Variants of a nanobody against a heavy-metal-associated domain

The nanobody covers a surface formed by two helical stretches and a short acidic loop on its target, a heavy-metal-associated domain-containing protein from Aeromonadales. All structures and changes in binding described here are predicted, not measured.

Target sequence: MKVRCDISGLDCPHCAAKLEGLLQKEFAGANLNFAMGSLVLDVNGDGDEEEIVAAAQKIADGFEDGISIELRD

Starting binder: EVQLVESGGGLVQAGGSLRLSCAASGFTVSYTDMGWYRQAPGKQRVVVASIDPFGTINYPDSVKGRFTISRDNAKNTVYLQMNSLKPEDTAVYYCAKRDGLTGLPKHWGQGTQVTVSS

Here is the predicted structure of the unmutated complex.
Amino acid sequence: MKVRCDISGLDCPHCAAKLEGLLQKEFAGANLNFAMGSLVLDVNGDGDEEEIVAAAQKIADGFEDGISIELRD
Amino acid sequence: EVQLVESGGGLVQAGGSLRLSCAASGFTVSYTDMGWYRQAPGKQRVVVASIDPFGTINYPDSVKGRFTISRDNAKNTVYLQMNSLKPEDTAVYYCAKRDGLTGLPKHWGQGTQVTVSS
């Protein structure tokens, strides 16, 4: 299952790479595109997309203040 | 809301040991760069231990081999085990949530006093 998100509040590509690495520890996959402000999460099986986004937001909150992750339609 | 609450400070004789605890709420310690700092009277607050989400641990030379930082993710708590304490370790000890990019402390607890008598 792929969950497509918008992500904002990152200041630089290095920040994005560090956060991508943290997300890759907790999900089956994560692809963060800093330039596009996009995040794609790979999750095993089916699940509630809003719960998956909330889990990603908890990881971002631990990393740095001011990061926002929102589900894309 | 981010909250950090230190505990475990007290009076101990030189050569003794103490274990400090930092209970965190409003964020998850396992995803967070966390630090222990101390401030002696009239001195600046300085780092004495840090741990990041990847498990990287750092100590300054003044405490290396005597202090150990750890965490219990189930309790959302960070610890500082202090062994072989010296009078110069006397300070207020603070737990901090640090920025994940810069390592700079952003959120502090209230502190716990550690006093080491000779």

Numbering is sequential along each chain and follows no antibody scheme. The binder's CDR1 lies against target E26, K58, I59 and G62, and CDR2 against target G21, L22 and K25. CDR3 reaches from target H14, C15 and K18 to the loop residues E64 and D65. Each step mutates the current lead, initially the starting binder, and is compared with it.

When T32N+G100Y is put into the binder, predicted affinity falls sharply. Binder T32 hydrogen-bonds to the backbone of target G62, and the G100 backbone to target K18 and F63. The variant cannot be placed reliably, and either mutation could be disturbing this close approach.

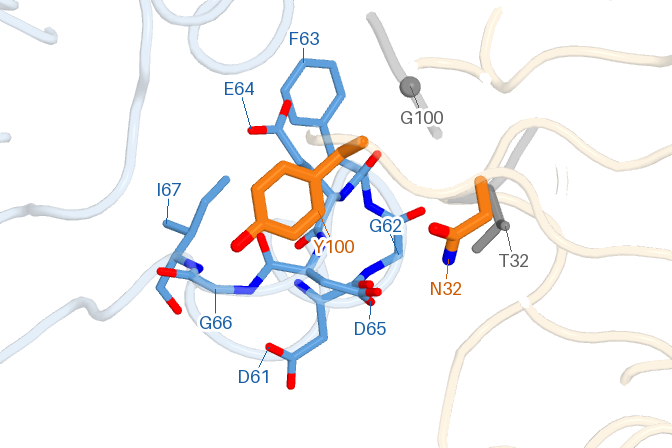
T32N+G100Y overlaid on the earlier pose near target G62 and F63, with old side chains gray, new ones orange and target residues blue. In every panel, a dashed line is a polar contact in that particular model; the text follows the consensus of the predictions, so the two can differ.

With T32V, the computed affinity drops steeply, and no dependable complex emerges. Valine has nearly the shape of threonine but lacks its hydroxyl, which suggests that the hydrogen bond to target G62 matters.

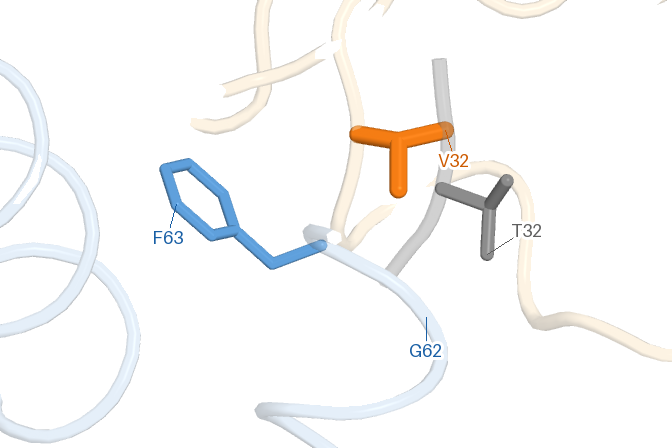
T32V beside target G62 and F63.

Following F54I, the binder is expected to bind about as tightly as the current lead, which is kept. Binder F54 rests on target G21, L22 and K25, whereas isoleucine only grazes K25, and neighbouring P53 loses its contacts. These losses do not explain the unchanged outcome.

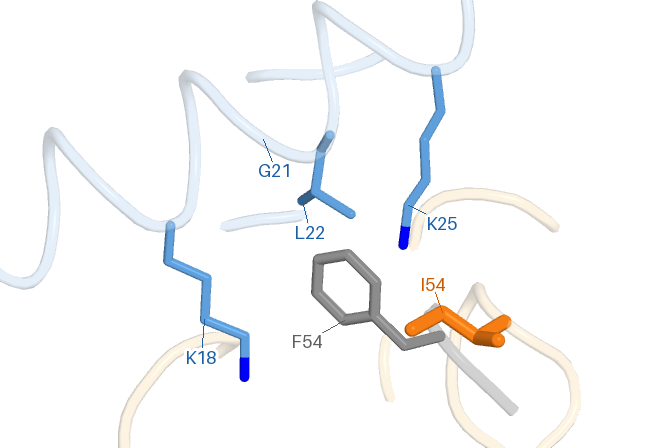
F54I beside target G21, L22 and K25.

Putting P53D into the binder greatly lowers predicted affinity. Proline sits against target L22, with a backbone hydrogen bond to target K25. The variant's placement is uncertain, but a carboxylate probably suits the leucine surface poorly and leaves CDR2 less rigid.

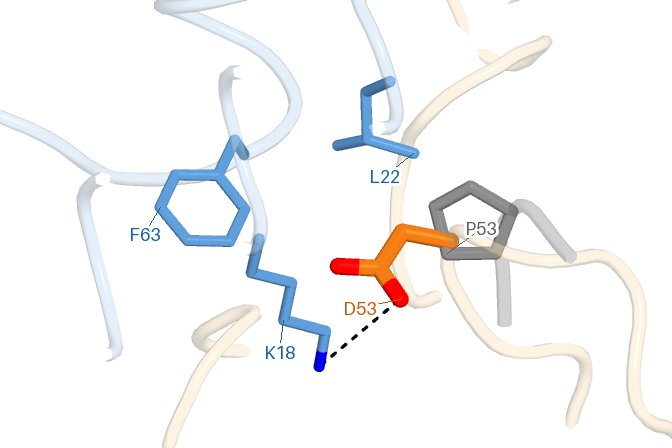
P53D near target K18, L22 and F63.

With D99S, the modelled affinity rises, and this variant becomes the current lead. Aspartate holds a negative charge close to target E64, while serine hydrogen-bonds to it, apparently exchanging repulsion for attraction. Binder L101 also trades its contact with target H14 for packing against F63 and E64.

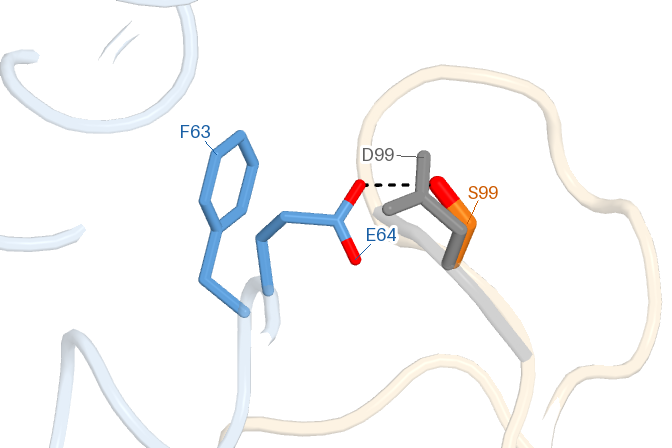
D99S beside target F63 and E64.

Following S99Y, the binder is predicted to bind far less tightly and has no well-defined position. Tyrosine keeps a hydroxyl, but its ring probably carries that group too far out to reproduce the serine's bond to target E64.

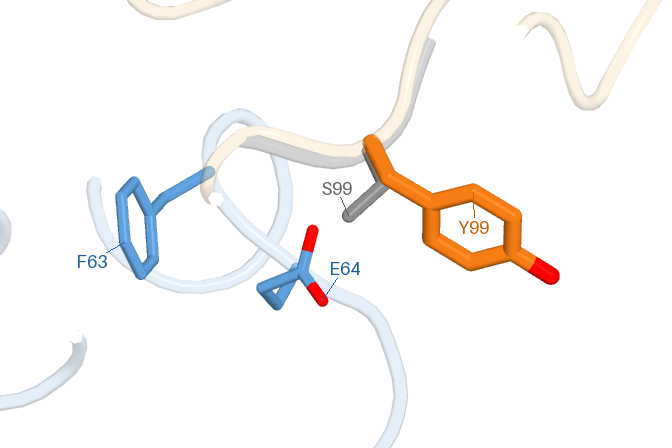
S99Y beside target F63 and E64.

When T32S+G100M is introduced, computed affinity holds, and the current lead stays. Serine preserves the hydrogen bond to target G62 without threonine's packing. Methionine lies against target F63, and its backbone bonds to target E64 instead of F63. Binder Y31 and K97 gain contacts while F54 and L101 lose some, so the effects may cancel.

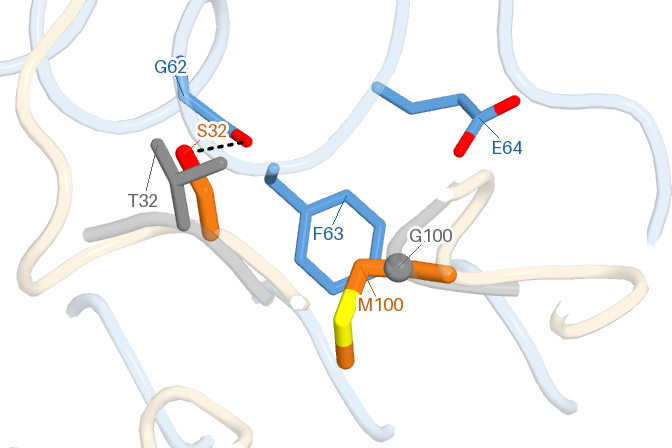
T32S+G100M near target G62, F63 and E64.

With T32F+L101P, predicted affinity falls a long way, and the complex is poorly defined. Phenylalanine cannot make threonine's bond to target G62, and proline may distort CDR3 where leucine meets target C15, F63 and E64. This step does not separate the two effects.

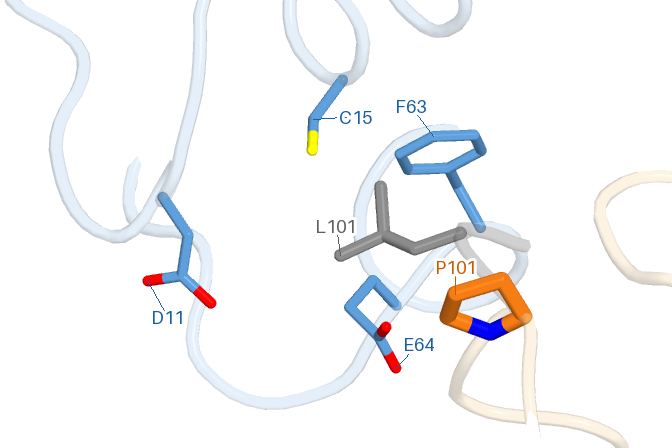
L101P overlaid on the earlier pose near target C15, F63 and E64.

Following G100L, the binder is expected to bind much more weakly. Glycine shares a backbone hydrogen bond with target F63. A branched side chain may crowd this contact or strain the loop, although there is no reliable structure to confirm either.

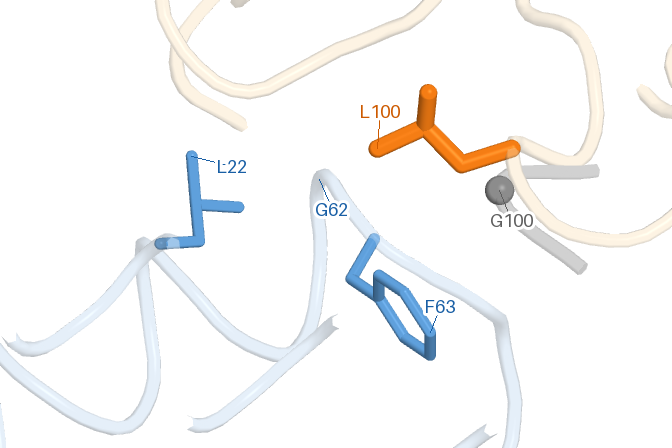
G100L near target L22, G62 and F63.

Introducing S99V sharply reduces modelled affinity and leaves the binding geometry unresolved. Valine has no hydroxyl to offer target E64. Taken with aspartate and tyrosine, it suggests that this position suits a small, neutral hydrogen-bond donor.

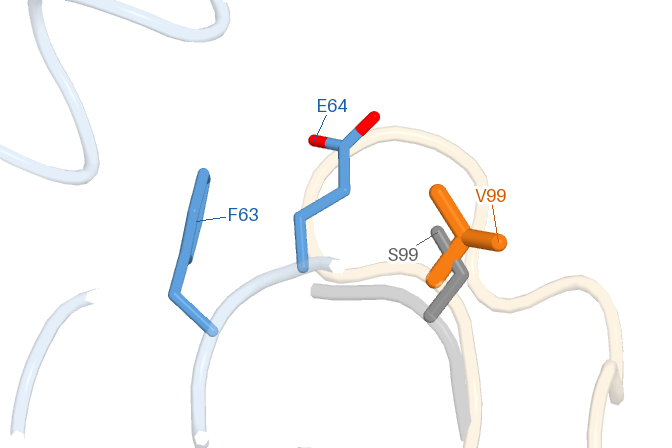
S99V beside target F63 and E64.

With Y31E+G100Y, the computed affinity falls steeply, and no convincing arrangement is found. Glutamate replaces a ring lying on target E26, K58 and I59 and may be repelled by E26. Tyrosine at binder position 100 could equally disturb the backbone bond to target F63.

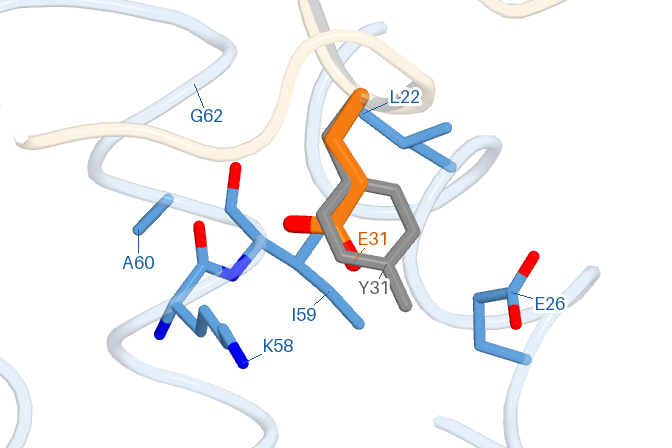
Y31E overlaid on the earlier pose near target E26, K58 and I59.

Following R98Y, the binder is predicted to bind less tightly. Both residues only brush target F63. Binder L101 loses its contact with that residue, but binder D33 and K106 gain salt bridges to target K18 and D65 respectively, so the contacts do not readily explain the decline.

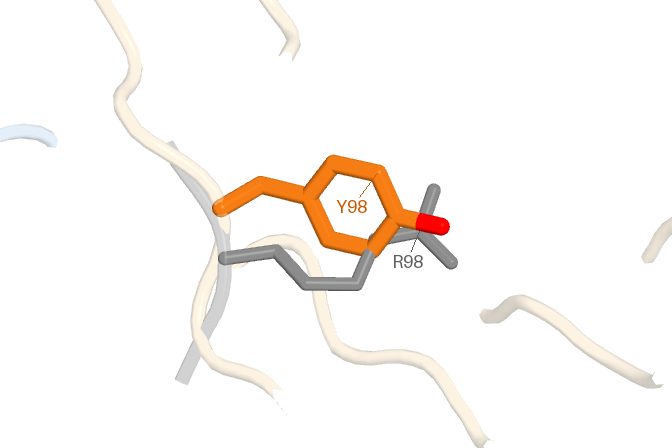
R98Y, with no target residue close enough to be drawn.

When T28L+Y31L is put into the binder, predicted affinity drops greatly, and the variant cannot be positioned with confidence. Binder T28 only skims target K58 and G62, while Y31 packs against target E26, K58 and I59. Losing the ring is a plausible cause, but T28L may contribute.

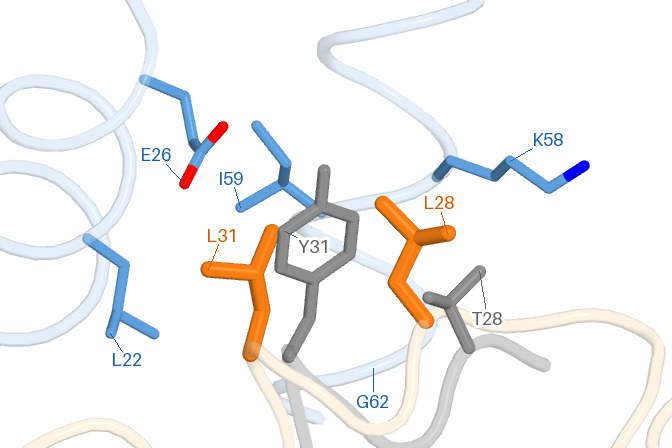
T28L+Y31L near target E26, K58, I59 and G62.

With G100K, the modelled affinity is far lower and the binder's placement unclear. Lysine may disrupt the backbone bond to target F63 or be repelled by target K18. Size alone seems an incomplete explanation, since methionine is tolerated here alongside T32S.

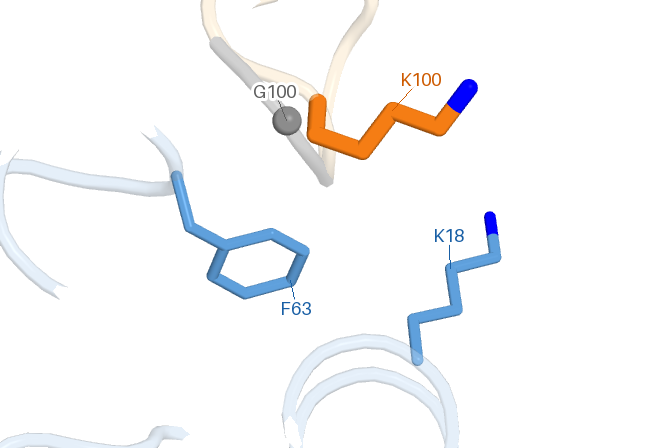
G100K near target K18 and F63.

Following L101W, the binder is expected to bind more tightly, and the mutation is carried forward. Leucine contacts target C15, F63 and E64, whereas tryptophan lies against target H14 and C15. Its broad ring may cover that edge of the site more effectively.

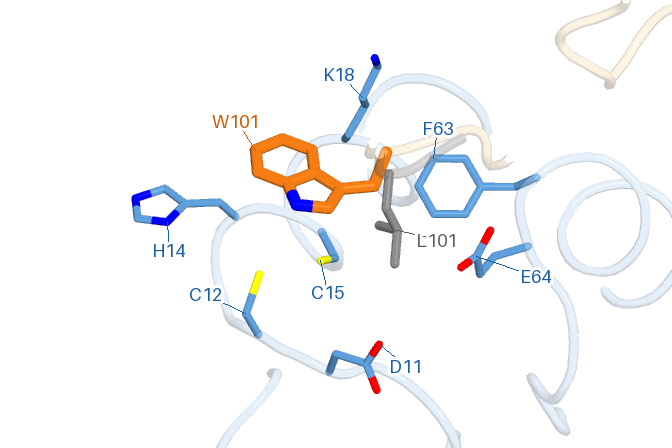
L101W near target H14, C15, F63 and E64.

Putting K97A+R98W into the binder lowers computed affinity sharply and yields no trustworthy complex. Alanine removes the lysine's salt bridge to target D65 and its hydrogen bond to the backbone of target D61. That loss is probably costly, although replacing R98 is also unfavorable in the earlier tyrosine variant.

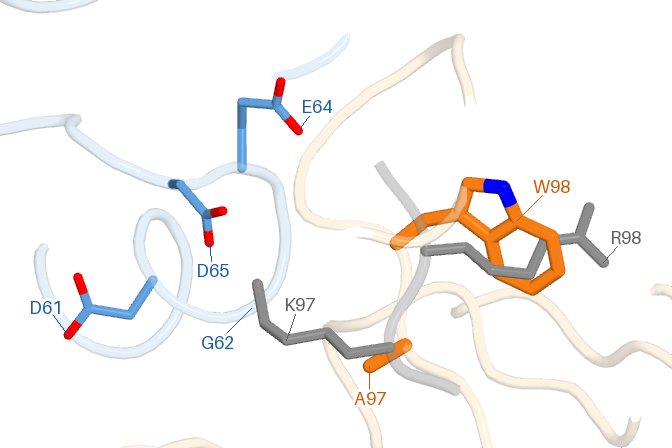
K97A+R98W overlaid on the earlier pose near target D61, E64 and D65.

With K106D, predicted affinity falls steeply. Lysine makes only slight contact with target D65, but aspartate puts a negative charge near both E64 and D65. Repulsion appears to outweigh a new backbone hydrogen bond from binder G100 to target E64, so even a peripheral residue can matter through its charge.

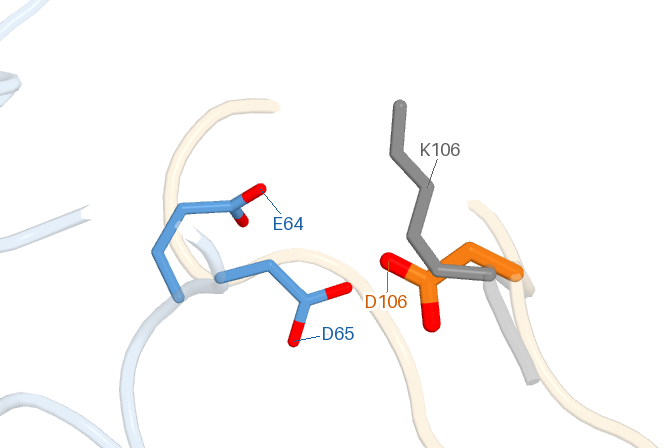
K106D beside target E64 and D65.

Following Y31F+W101S, the binder is predicted to bind more tightly and becomes the current lead. Phenylalanine keeps the packing against target E26, K58 and I59. Serine gives up target H14 but retains C15, hydrogen-bonds to E64, and takes over from binder G100 the backbone bond to target K18. These polar contacts may help, but neither mutation can be credited alone.

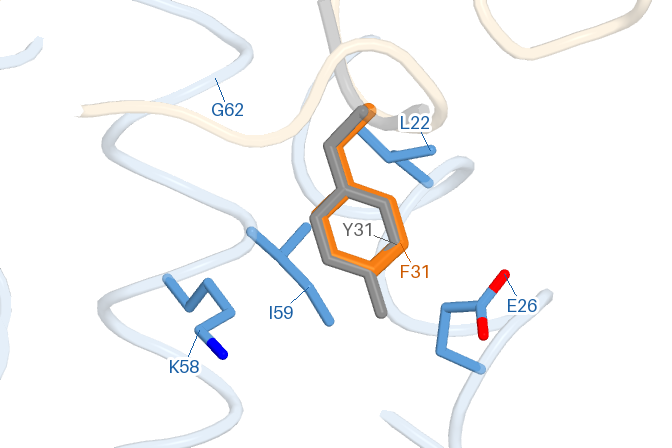
Y31F beside target E26, K58 and I59.

When F31Y+T32Y is introduced, computed affinity drops far below that of the current lead, and the binding mode is uncertain. Tyrosine at position 31 is accommodated in earlier leads, so T32Y is the likelier cause, since it puts a bulky ring where threonine bonds to target G62.

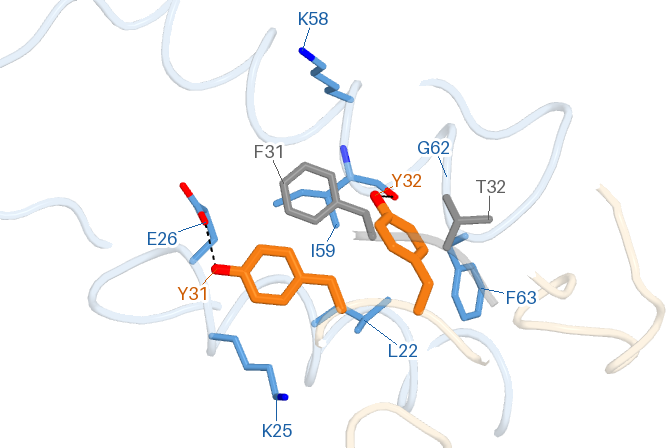
F31Y+T32Y near target E26, K58, I59 and G62.

The best design overall carries Y31F+D99S+L101S relative to the start. It is predicted to bind far more tightly than the starting binder, and its interface is modelled with confidence.

Final binder: EVQLVESGGGLVQAGGSLRLSCAASGFTVSFTDMGWYRQAPGKQRVVVASIDPFGTINYPDSVKGRFTISRDNAKNTVYLQMNSLKPEDTAVYYCAKRSGSTGLPKHWGQGTQVTVSS

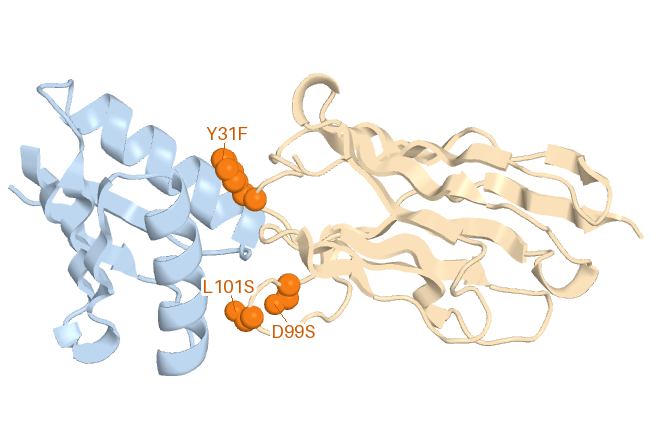
The final complex, with the target pale blue, the binder pale orange and side chains that differ from the start as orange spheres.

On the target's helices, the predictions favor an aromatic ring at binder position 31, against target E26, K58 and I59, and a small hydroxyl side chain at 32, bonded to the backbone of target G62. Proline at 53 suits target L22 far better than aspartate does, while 54 accepts phenylalanine or isoleucine. Glycine is the safest choice at 100, beside target F63, with methionine tolerated in the company of T32S. Position 101, against target C15, is more permissive: tryptophan improves on leucine, and serine paired with F31 does better still.

At the acidic loop, the predictions favor serine at binder position 99 to bond with target E64, and retaining K97 and H107 as partners for target D65, although H107 is never varied. They also favor keeping binder R98 and K106. The main things to avoid are negative charge facing this loop, a bulky or nonpolar side chain at 32 or 99, and leucine or lysine at 100.